# Mutations in a nanobody designed against a PilZ domain-containing protein

## The starting design

The starting design was a 115-residue nanobody modeled against a surface, formed mostly of strands, on a PilZ domain-containing protein from Cystobacterineae. All structures and binding effects were computed, and none was tested experimentally.

Target sequence: MSSSSSQGRDKRVYPRIQVALTAHCRIGNRFIRDAVADLSEGGLYLRTREPAREGTAVRVALALPFADGPRYCTLVGSVARVDRDSRGLTKGLGVSFETIETEVPDREALKGFLAKAG

Starting nanobody: EVQLVESGGGLVQAGESLRLSCAASGSISSGNTMGWYRQPPGKQREGVAAIWGNGPLDYAESVKGRFAISKANAKNTVYLQMNSLRPEDTAVYYCKVIGLRGDYWGQGTQVTVSS

Predicted starting complex, target first:
Amino acid sequence: MSSSSSQGRDKRVYPRIQVALTAHCRIGNRFIRDAVADLSEGGLYLRTREPAREGTAVRVALALPFADGPRYCTLVGSVARVDRDSRGLTKGLGVSFETIETEVPDREALKGFLAKAG
Amino acid sequence: EVQLVESGGGLVQAGESLRLSCAASGSISSGNTMGWYRQPPGKQREGVAAIWGNGPLDYAESVKGRFAISKANAKNTVYLQMNSLRPEDTAVYYCKVIGLRGDYWGQGTQVTVSS
């Protein structure tokens, strides 16, 4: 009985890929702009110092590169996880998307981008 | 160096309209987020509306359908058209730019809506 409690368990339904994108976000009542470290159909990870609580509403815009130019993809979700550094300060936020509140073209654009990048 | 100057605030009656302007001096990247915050009396500052880069607009739920954000590319200016004003819209309104070299805030303009 030597395994850590979370080893080998993936709670995410969707595969994540590493990306080099900048997100424009509303987190609760604040607007930010920070780097996205990874992205999936179900969420993303923001590298941000912005404090937030789990459950806080998030709206995100990504400029996804396509052959005919960048296309903004707007995604709605909430803070699912708050990562902290050794000093207890926020170093990143895991965001979980809400597919019902995201428009079909935005979901399809995200899906298309991930299929090509994957 | 970026400076932001708000104008257009004032005292109005409920149901009336105001248009706020925020003129930016210096270089503003088209990729920046530009927007408006407000701070109602006794409350924390809250985001009202934003233009995200060259892309989508975002609004707080409480102002959707009544407020409209826009920008004039040639004038380096962002606007907030505020229609059907209500007493709860009373606040100091701040322009904000989230830029590559940090965030920039205006000094604020008071909007007071009386019944």
């Amino acid at each position: 009985m030597s395994s850590s409690s979370s080893q080998g368990r993936d709670k995410r339904v969707y595969p994540r890929i590493q990306v080099a994108l900048t997100a424009h976000c509303r987190i609760g009542n604040r607007f930010i702009r920070d780097a996205v470290a990874d992205l999936s159909e179900g969420g993303l990870y923001l590298r941000t110092r912005e404090p937030a609580r789990e459950g806080t509403a998030v709206r995100v815009a990504l400029a996804l590169p396509f052959a005919d130019g960048p296309r903004y993809c707007t995604l709605v979700g909430s803070v699912a996880r708050v990562d902290r550094d050794s000093r207890g300060l926020t170093k990143g936020l895991g965001v979980s998307f809400e597919t019902i509140e995201t428009e079909v073209p935005d979901r399809e654009a995200l899906k298309g981008f991930l299929a090509k990048a994957g | 160096e970026v400076q932001l100057v708000e104008s257009g605030g004032g005292l109005v009656q409920a149901g009336e309209s105001l248009r706020l302007s925020c003129a930016a001096s210096g270089s503003i990247s088209s990729g920046n987020t530009m927007g408006w915050y407000r701070q109602p009396p006794g409350k924390q500052r809250e985001g009202v509306a934003a233009i995200w880069g060259n892309g989508p607009l975002d609004y707080a739920e409480s102002v959707k359908g009544r407020f409209a954000i826009s920008k004039a590319n040639a004038k380096n200016t962002v606007y907030l058209q505020m229609n059907s004003l209500r007493p709860e819209d009373t606040a100091v309104y701040y322009c904000k730019v989230i830029g590559l070299r940090g965030d920039y805030w205006g000094q604020g303009t008071q909007v007071t809506v009386s019944s």

Numbering is sequential along each chain, and residues belong to the nanobody unless assigned to the target.

In the framework, Tyr37 lay against target Arg30 and Phe31 and hydrogen-bonded to the latter's backbone, while Glu46 and Gly47 met target Asn29. In CDR2, Ala50 touched target Phe31, Trp52 spanned the target strands bearing His24 and Ala61, Asn54 and Pro56 reached target Tyr72, and Asp58 formed salt bridges with target Arg26 and Arg59. Thr33 of CDR1 hydrogen-bonded to target His24. In CDR3, Ile98 rested on target Phe31 and Ile32, and Leu100 on target Arg33.

Each mutant was made from, and compared with, the best design so far, termed the current lead.

## Phenylalanine in place of Trp52

Computationally, the nanobody carrying Phe52 bound more favorably than the starting design, and it became the current lead. The smaller ring kept contact with target His24, Cys25 and Ala61, gave up target Arg26, Arg59 and Val60, and reached target Phe31. The Gly47 backbone also gained a hydrogen bond to target Arg26. Phenylalanine may have fitted this partly aromatic patch better despite its shorter reach.

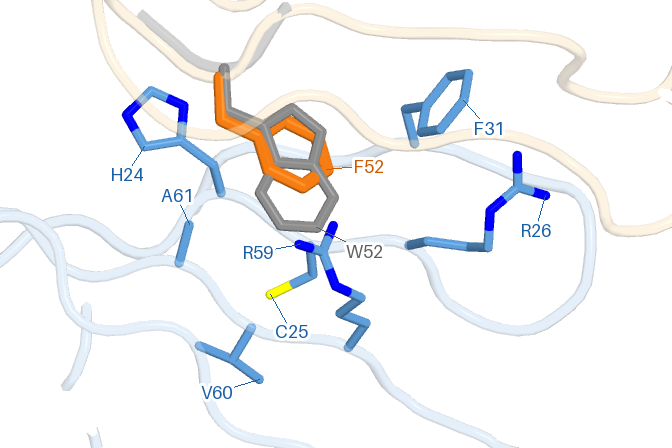
Phenylalanine (orange) in place of Trp52 (gray), with target residues including His24, Phe31 and Ala61 (blue). Each close-up shows one of several predicted models, with close polar atoms joined by dashes; the text counts only contacts that most of the models share.

## Tyrosine in place of Gly31 and serine in place of Thr33

Relative to the current lead, these mutations were predicted to strongly disfavor complex formation. The Gly31 backbone had hydrogen-bonded to target Arg33, and Thr33 to target His24. The mutant could not be placed reliably, so the fate of those bonds was unknown.

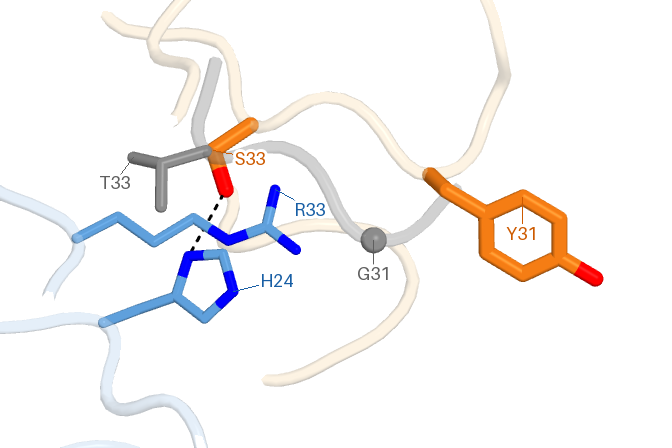
Tyrosine and serine in place of Gly31 and Thr33, with target His24 and Arg33.

## Arginine in place of Pro56

According to the prediction, Arg56 made the nanobody far worse at holding the target. Proline had rested against target Ala61 and Tyr72, and no dependable arrangement emerged without it. A long, flexible cation was probably a poor substitute for a compact nonpolar ring.

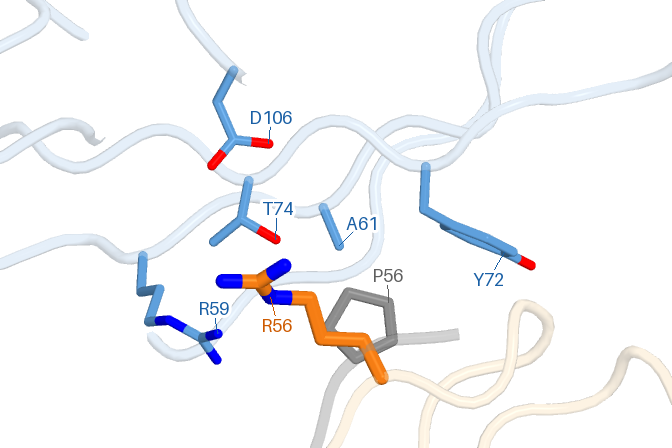
Arginine in place of Pro56, overlaid on the earlier pose, with target Arg59, Ala61 and Tyr72.

## Aspartate in place of Asn32, proline in place of Gly53 and lysine in place of Leu100

The modeled complex suggested that these mutations tightened binding, and all were carried forward. Pro53 settled against target His24, which glycine had only grazed, and Lys100 lay more fully against target Arg33 than leucine had. Position 32 stayed peripheral. Asn54 now leaned on target Tyr72, while Gly31 lost its bond to target Arg33 and Pro56 left target Ala61. Proline may have added surface and stiffened CDR2, although its contribution was not isolated here.

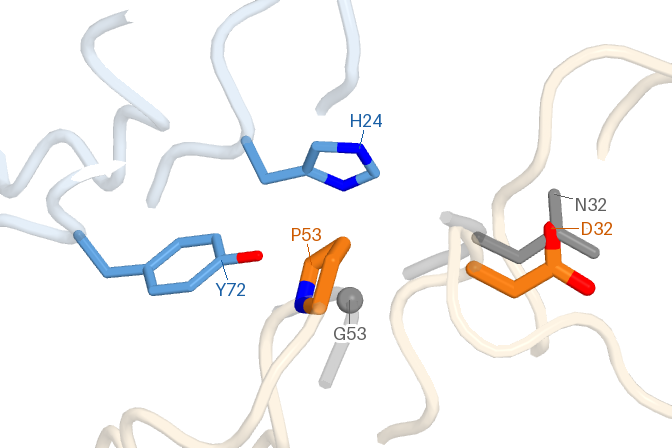
Aspartate and proline in place of Asn32 and Gly53, with target His24 and Tyr72.

## Valine in place of Asn54 and threonine in place of Gly99

Computationally, this mutant bound more favorably than the current lead and replaced it. Valine gave up asparagine's hydrogen bond to target Tyr72 but stayed against that ring and also reached target Ala61 and Leu62. Position 99 still only brushed target Arg33. The new nonpolar packing may have outweighed the contacts lost between Thr33 and target His24, Phe52 and target Ala61, and Lys100 and target Arg33, but neither mutation was examined alone.

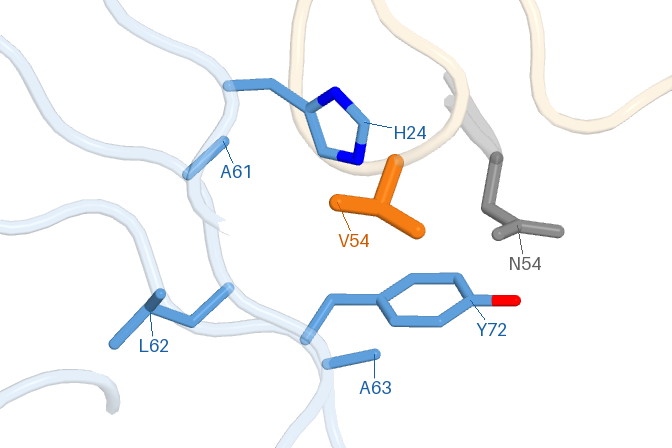
Valine in place of Asn54, with target Ala61, Leu62 and Tyr72.

## Phenylalanine in place of Pro53 and alanine in place of Pro56

Relative to the current lead, this pair seemed to disfavor the modeled complex. Phe53 extended beyond target His24 to target Ala61, Leu62 and Tyr72, while Ala56, like proline, made only marginal contact. Val54 lost target Ala61 and Leu62, suggesting that the new ring competed with its neighbor for the same surface.

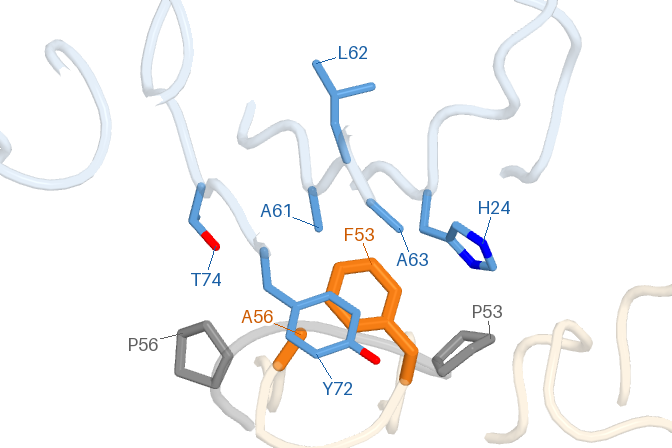
Phenylalanine and alanine in place of Pro53 and Pro56, with target His24, Ala61 and Tyr72.

## Glutamine in place of Thr33, arginine in place of Pro53 and glutamate in place of Tyr59

According to the prediction, this mutant was much worse at holding the target. Pro53 had lain against target His24, whereas Thr33 and Tyr59 had scarcely met the target. Losing proline was a plausible cause, but the mutant gave no trustworthy complex to inspect.

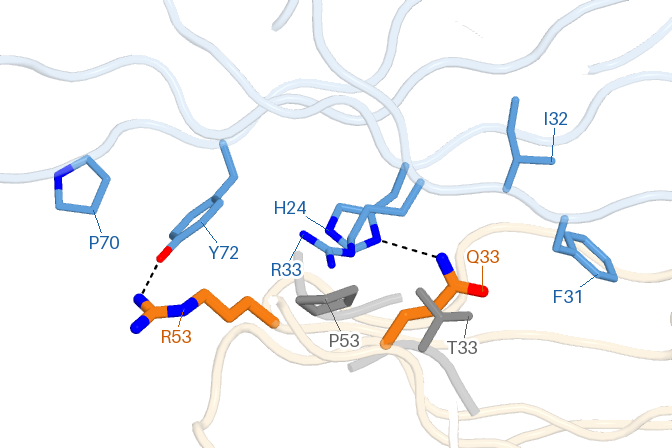
Glutamine and arginine in place of Thr33 and Pro53, with target His24, Arg33 and Tyr72.

## Tyrosine in place of Phe52 and valine in place of Ile98

Modeling suggested that these mutations greatly loosened binding, and the mutant's position was uncertain. Both original residues had contacted target Phe31, with Ile98 also covering target Ile32 and Arg33. Adding a hydroxyl and removing a methyl group are small changes, so this patch may demand a close fit at one or both positions.

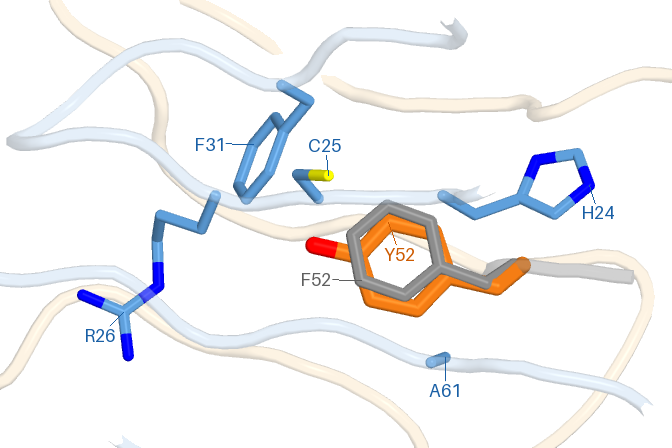
Tyrosine in place of Phe52, with target His24, Cys25 and Phe31.

## Alanine in place of Pro53 and glycine in place of Val54

Computationally, this mutant bound far less favorably than the current lead. Ala53 still met target His24, but Gly54 lost valine's contacts with target Ala61 and Leu62 and only skimmed target Tyr72. Reduced nonpolar surface and a more flexible loop could both have contributed.

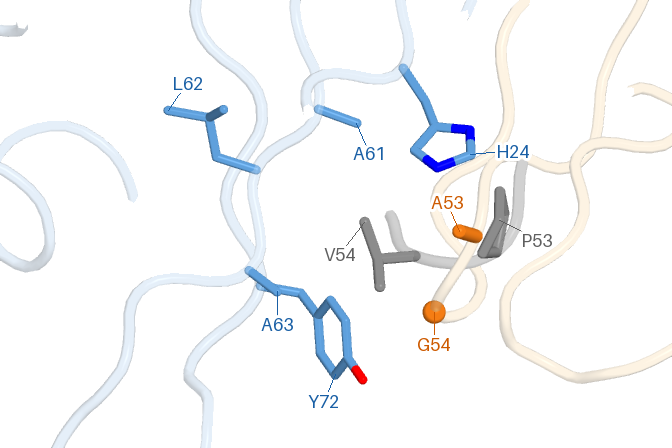
Alanine and glycine in place of Pro53 and Val54, with target His24, Leu62 and Tyr72.

## Serine in place of Pro56

Relative to the current lead, Ser56 was predicted to disfavor complex formation. Serine hydrogen-bonded to target Thr74, which proline had hardly touched, but Val54 lost target Ala61 and Leu62. The same loss had occurred in the mutant containing Ala56, suggesting that Pro56 helped position the loop.

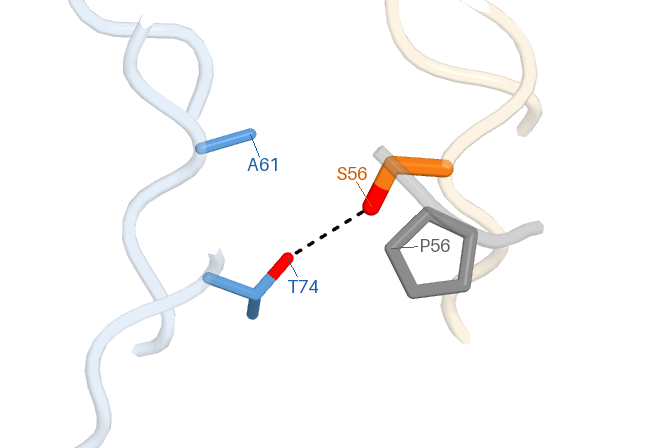
Serine in place of Pro56, with target Ala61 and Thr74.

## Arginine in place of Pro53 and tryptophan in place of Gly55

According to the prediction, these mutations left the nanobody much less able to hold the target. Pro53 had contacted target His24, and Gly55 had grazed target Tyr72 and Thr74. No reliable placement was found, perhaps because the bulky replacements distorted this compact turn.

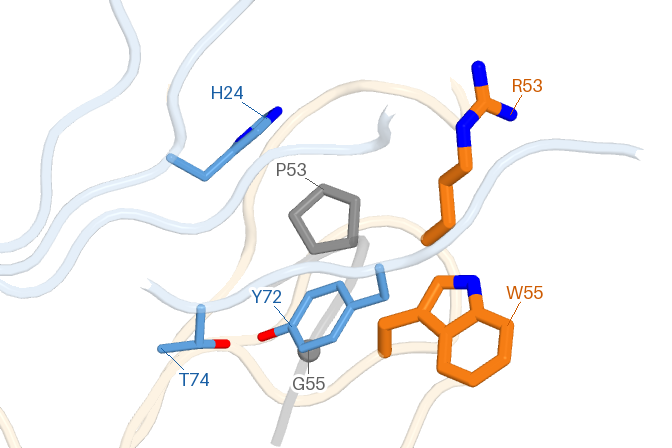
Arginine and tryptophan in place of Pro53 and Gly55, with target His24, Tyr72 and Thr74.

## Arginine in place of Val54

The modeled complex suggested that Arg54 loosened binding. Arginine lay against target Tyr72 and hydrogen-bonded to it, but lacked valine's contacts with target Ala61 and Leu62. Nonpolar packing appeared to be worth more here than a polar bond, even with Thr33 again bonded to target His24.

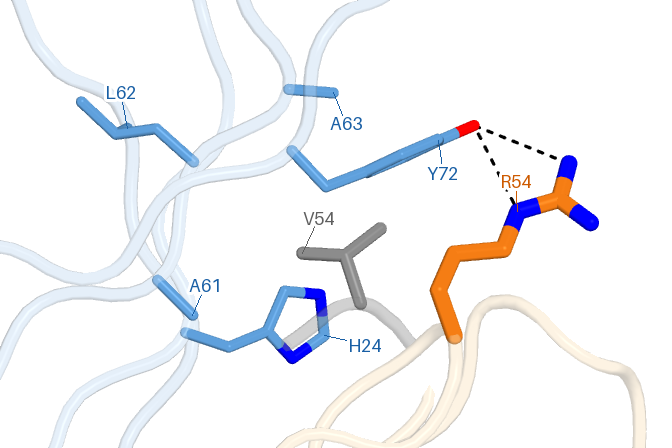
Arginine in place of Val54, with target Ala61, Leu62 and Tyr72.

## Aspartate in place of Thr33 and glycine in place of Pro53

Computationally, this mutant bound much less favorably than the current lead. Asp33 engaged target His24 more closely than threonine had, and Asp32 gained a salt bridge to target Arg33. However, Gly53 made no lasting contact, and Val54 lost target Ala61 and Leu62. The polar gains apparently could not offset a less well seated CDR2.

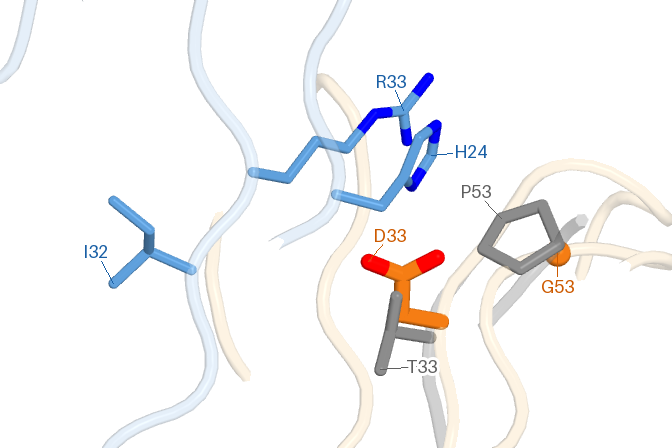
Aspartate and glycine in place of Thr33 and Pro53, with target His24, Ile32 and Arg33.

## Proline in place of Ala50

Relative to the current lead, Pro50 seemed to strongly disfavor the modeled complex. It touched target Phe31 as alanine had, but Gly47 lost its hydrogen bond to target Arg26, and Val54 lost target Leu62. Proline lacks a backbone amide hydrogen and may have disturbed the strand leading into the loop.

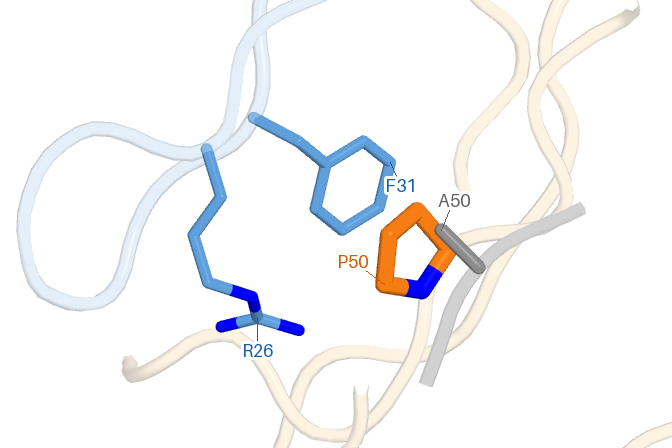
Proline in place of Ala50, with target Arg26 and Phe31.

## Tryptophan in place of both Phe52 and Asp58, and leucine in place of Lys100

According to the prediction, this mutant held the target far less well, and its orientation was unresolved. Trp52 and Leu100 had been accommodated in the starting design. Suspicion therefore fell, without proof, on Trp58, which could not replace aspartate's salt bridges to target Arg26 and Arg59.

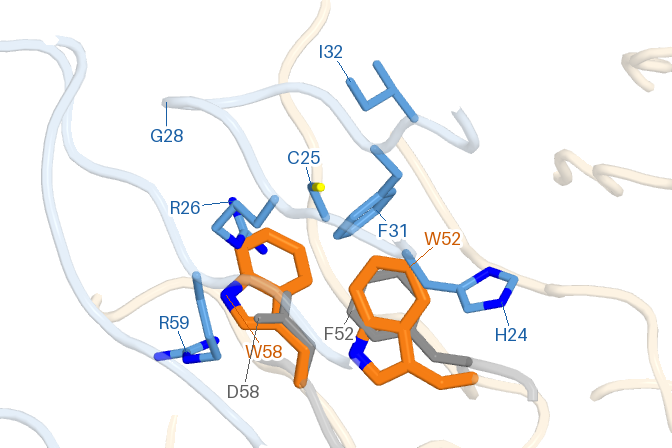
Tryptophans in place of Phe52 and Asp58, overlaid on the earlier pose, with target Arg26, Phe31 and Arg59.

## Isoleucine in place of Phe52 and phenylalanine in place of Tyr59

The modeled complex suggested that this pair sharply weakened binding. Ile52 kept target His24 but lost target Cys25 and Phe31, while position 59 remained at the edge of target Arg26. Loss of the flat ring at position 52 was the likelier cause, and renewed contact between Lys100 and target Arg33 did not compensate.

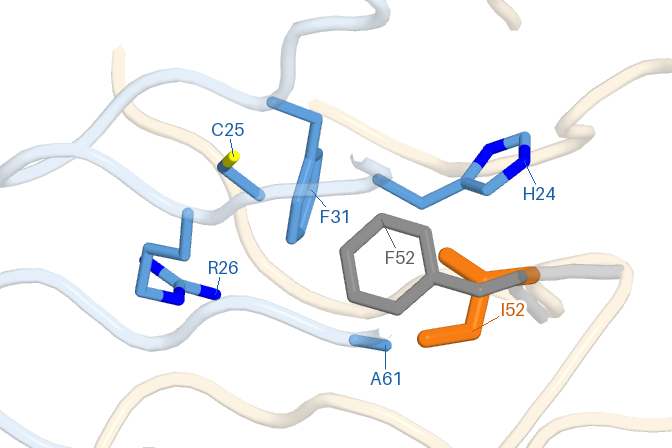
Isoleucine in place of Phe52, with target His24, Cys25 and Phe31.

## Tryptophan in place of Val54, and glutamate in place of both Asp58 and Ile98

Computationally, this mutant bound far less favorably than the current lead, with no credible binding geometry. The mutations added bulk where valine had met target Leu62, lengthened the acid paired with target Arg26 and Arg59, and put charge where isoleucine had covered target Phe31. Any of these could have been responsible.

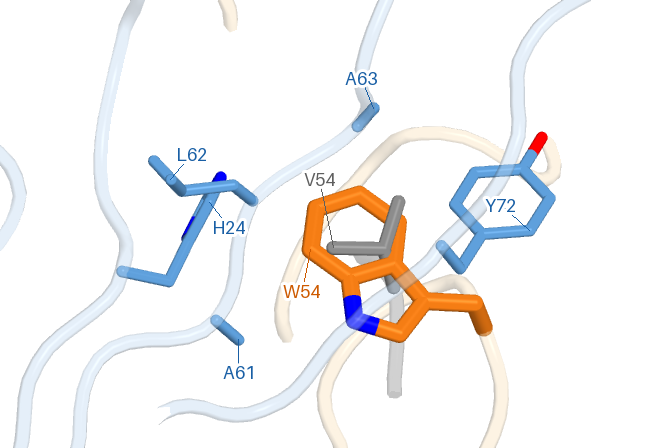
Tryptophan in place of Val54, with target Ala61, Leu62 and Tyr72.

## Threonine in place of Pro53 and leucine in place of Val54

Relative to the current lead, these mutations were expected to greatly disfavor complex formation. The original pair had covered target His24, Ala61, Leu62 and Tyr72, whereas the mutant had no well-defined position. Keeping position 54 hydrophobic was apparently insufficient when its shape changed and proline was removed.

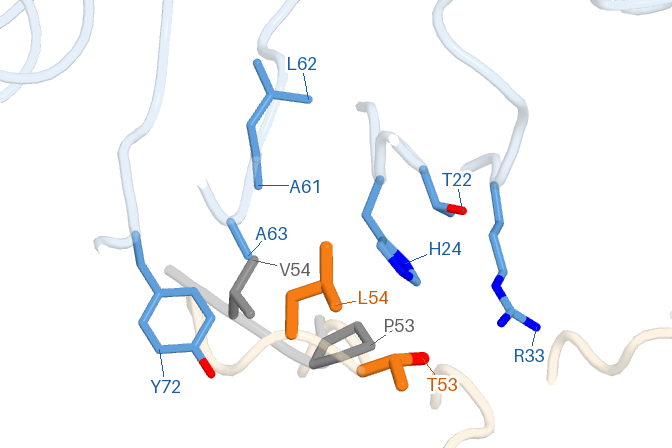
Threonine and leucine in place of Pro53 and Val54, with target His24, Leu62 and Tyr72.

## Serine in place of Pro53

According to the prediction, Ser53 made the nanobody far worse at holding the target. A hydrogen bond to target His24 replaced proline's packing, with other contacts unchanged. This mutant isolated the importance of Pro53, which probably lay in its nonpolar ring, its backbone constraint or both.

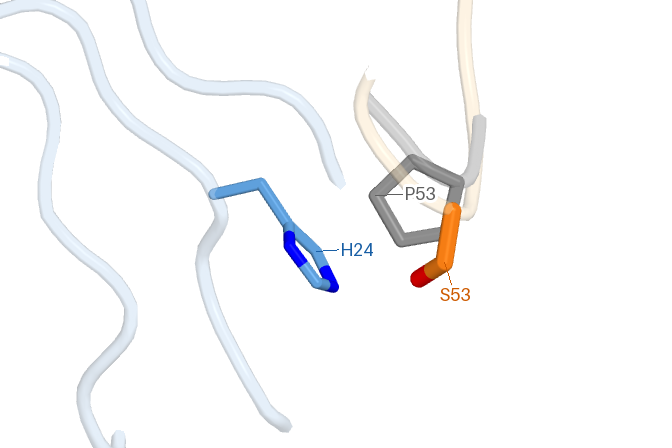
Serine in place of Pro53, with target His24.

## The final design

The best design carried Asp32, Phe52, Pro53, Val54, Thr99 and Lys100. It was predicted to bind far better than the starting design, and its interface was modeled with confidence.

Final nanobody: EVQLVESGGGLVQAGESLRLSCAASGSISSGDTMGWYRQPPGKQREGVAAIFPVGPLDYAESVKGRFAISKANAKNTVYLQMNSLRPEDTAVYYCKVITKRGDYWGQGTQVTVSS

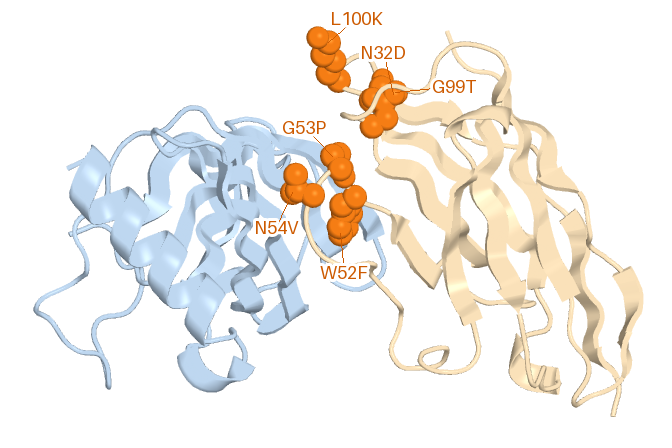
The final complex, with the target pale blue, the nanobody pale orange and the mutated side chains as orange spheres.

## What this target wants from a binder

The predictions favored a compact, largely nonpolar CDR2: phenylalanine at 52 against target His24, Cys25 and Phe31, proline at 53 against target His24, valine at 54 against target Ala61, Leu62 and Tyr72, and a supporting proline at 56. The favored interface also kept aromatic Tyr37, small Ala50 and aliphatic Ile98 around target Phe31, Glu46 and Gly47 beside target Asn29, and acidic Asp58 paired with target Arg26 and Arg59. Of these retained residues, only Ala50 was mutated alone. Asp32, Thr99 and Lys100 were peripheral, and their individual value remained unknown.

The predictions disfavored proline at 50, tryptophan at 52, arginine at 54 or 56, and serine at 53 or 56, as well as every combination that removed Phe52, Pro53, Asp58 or Ile98. In CDR2, they favored preserving loop shape and close nonpolar fit over trading either for an extra hydrogen bond.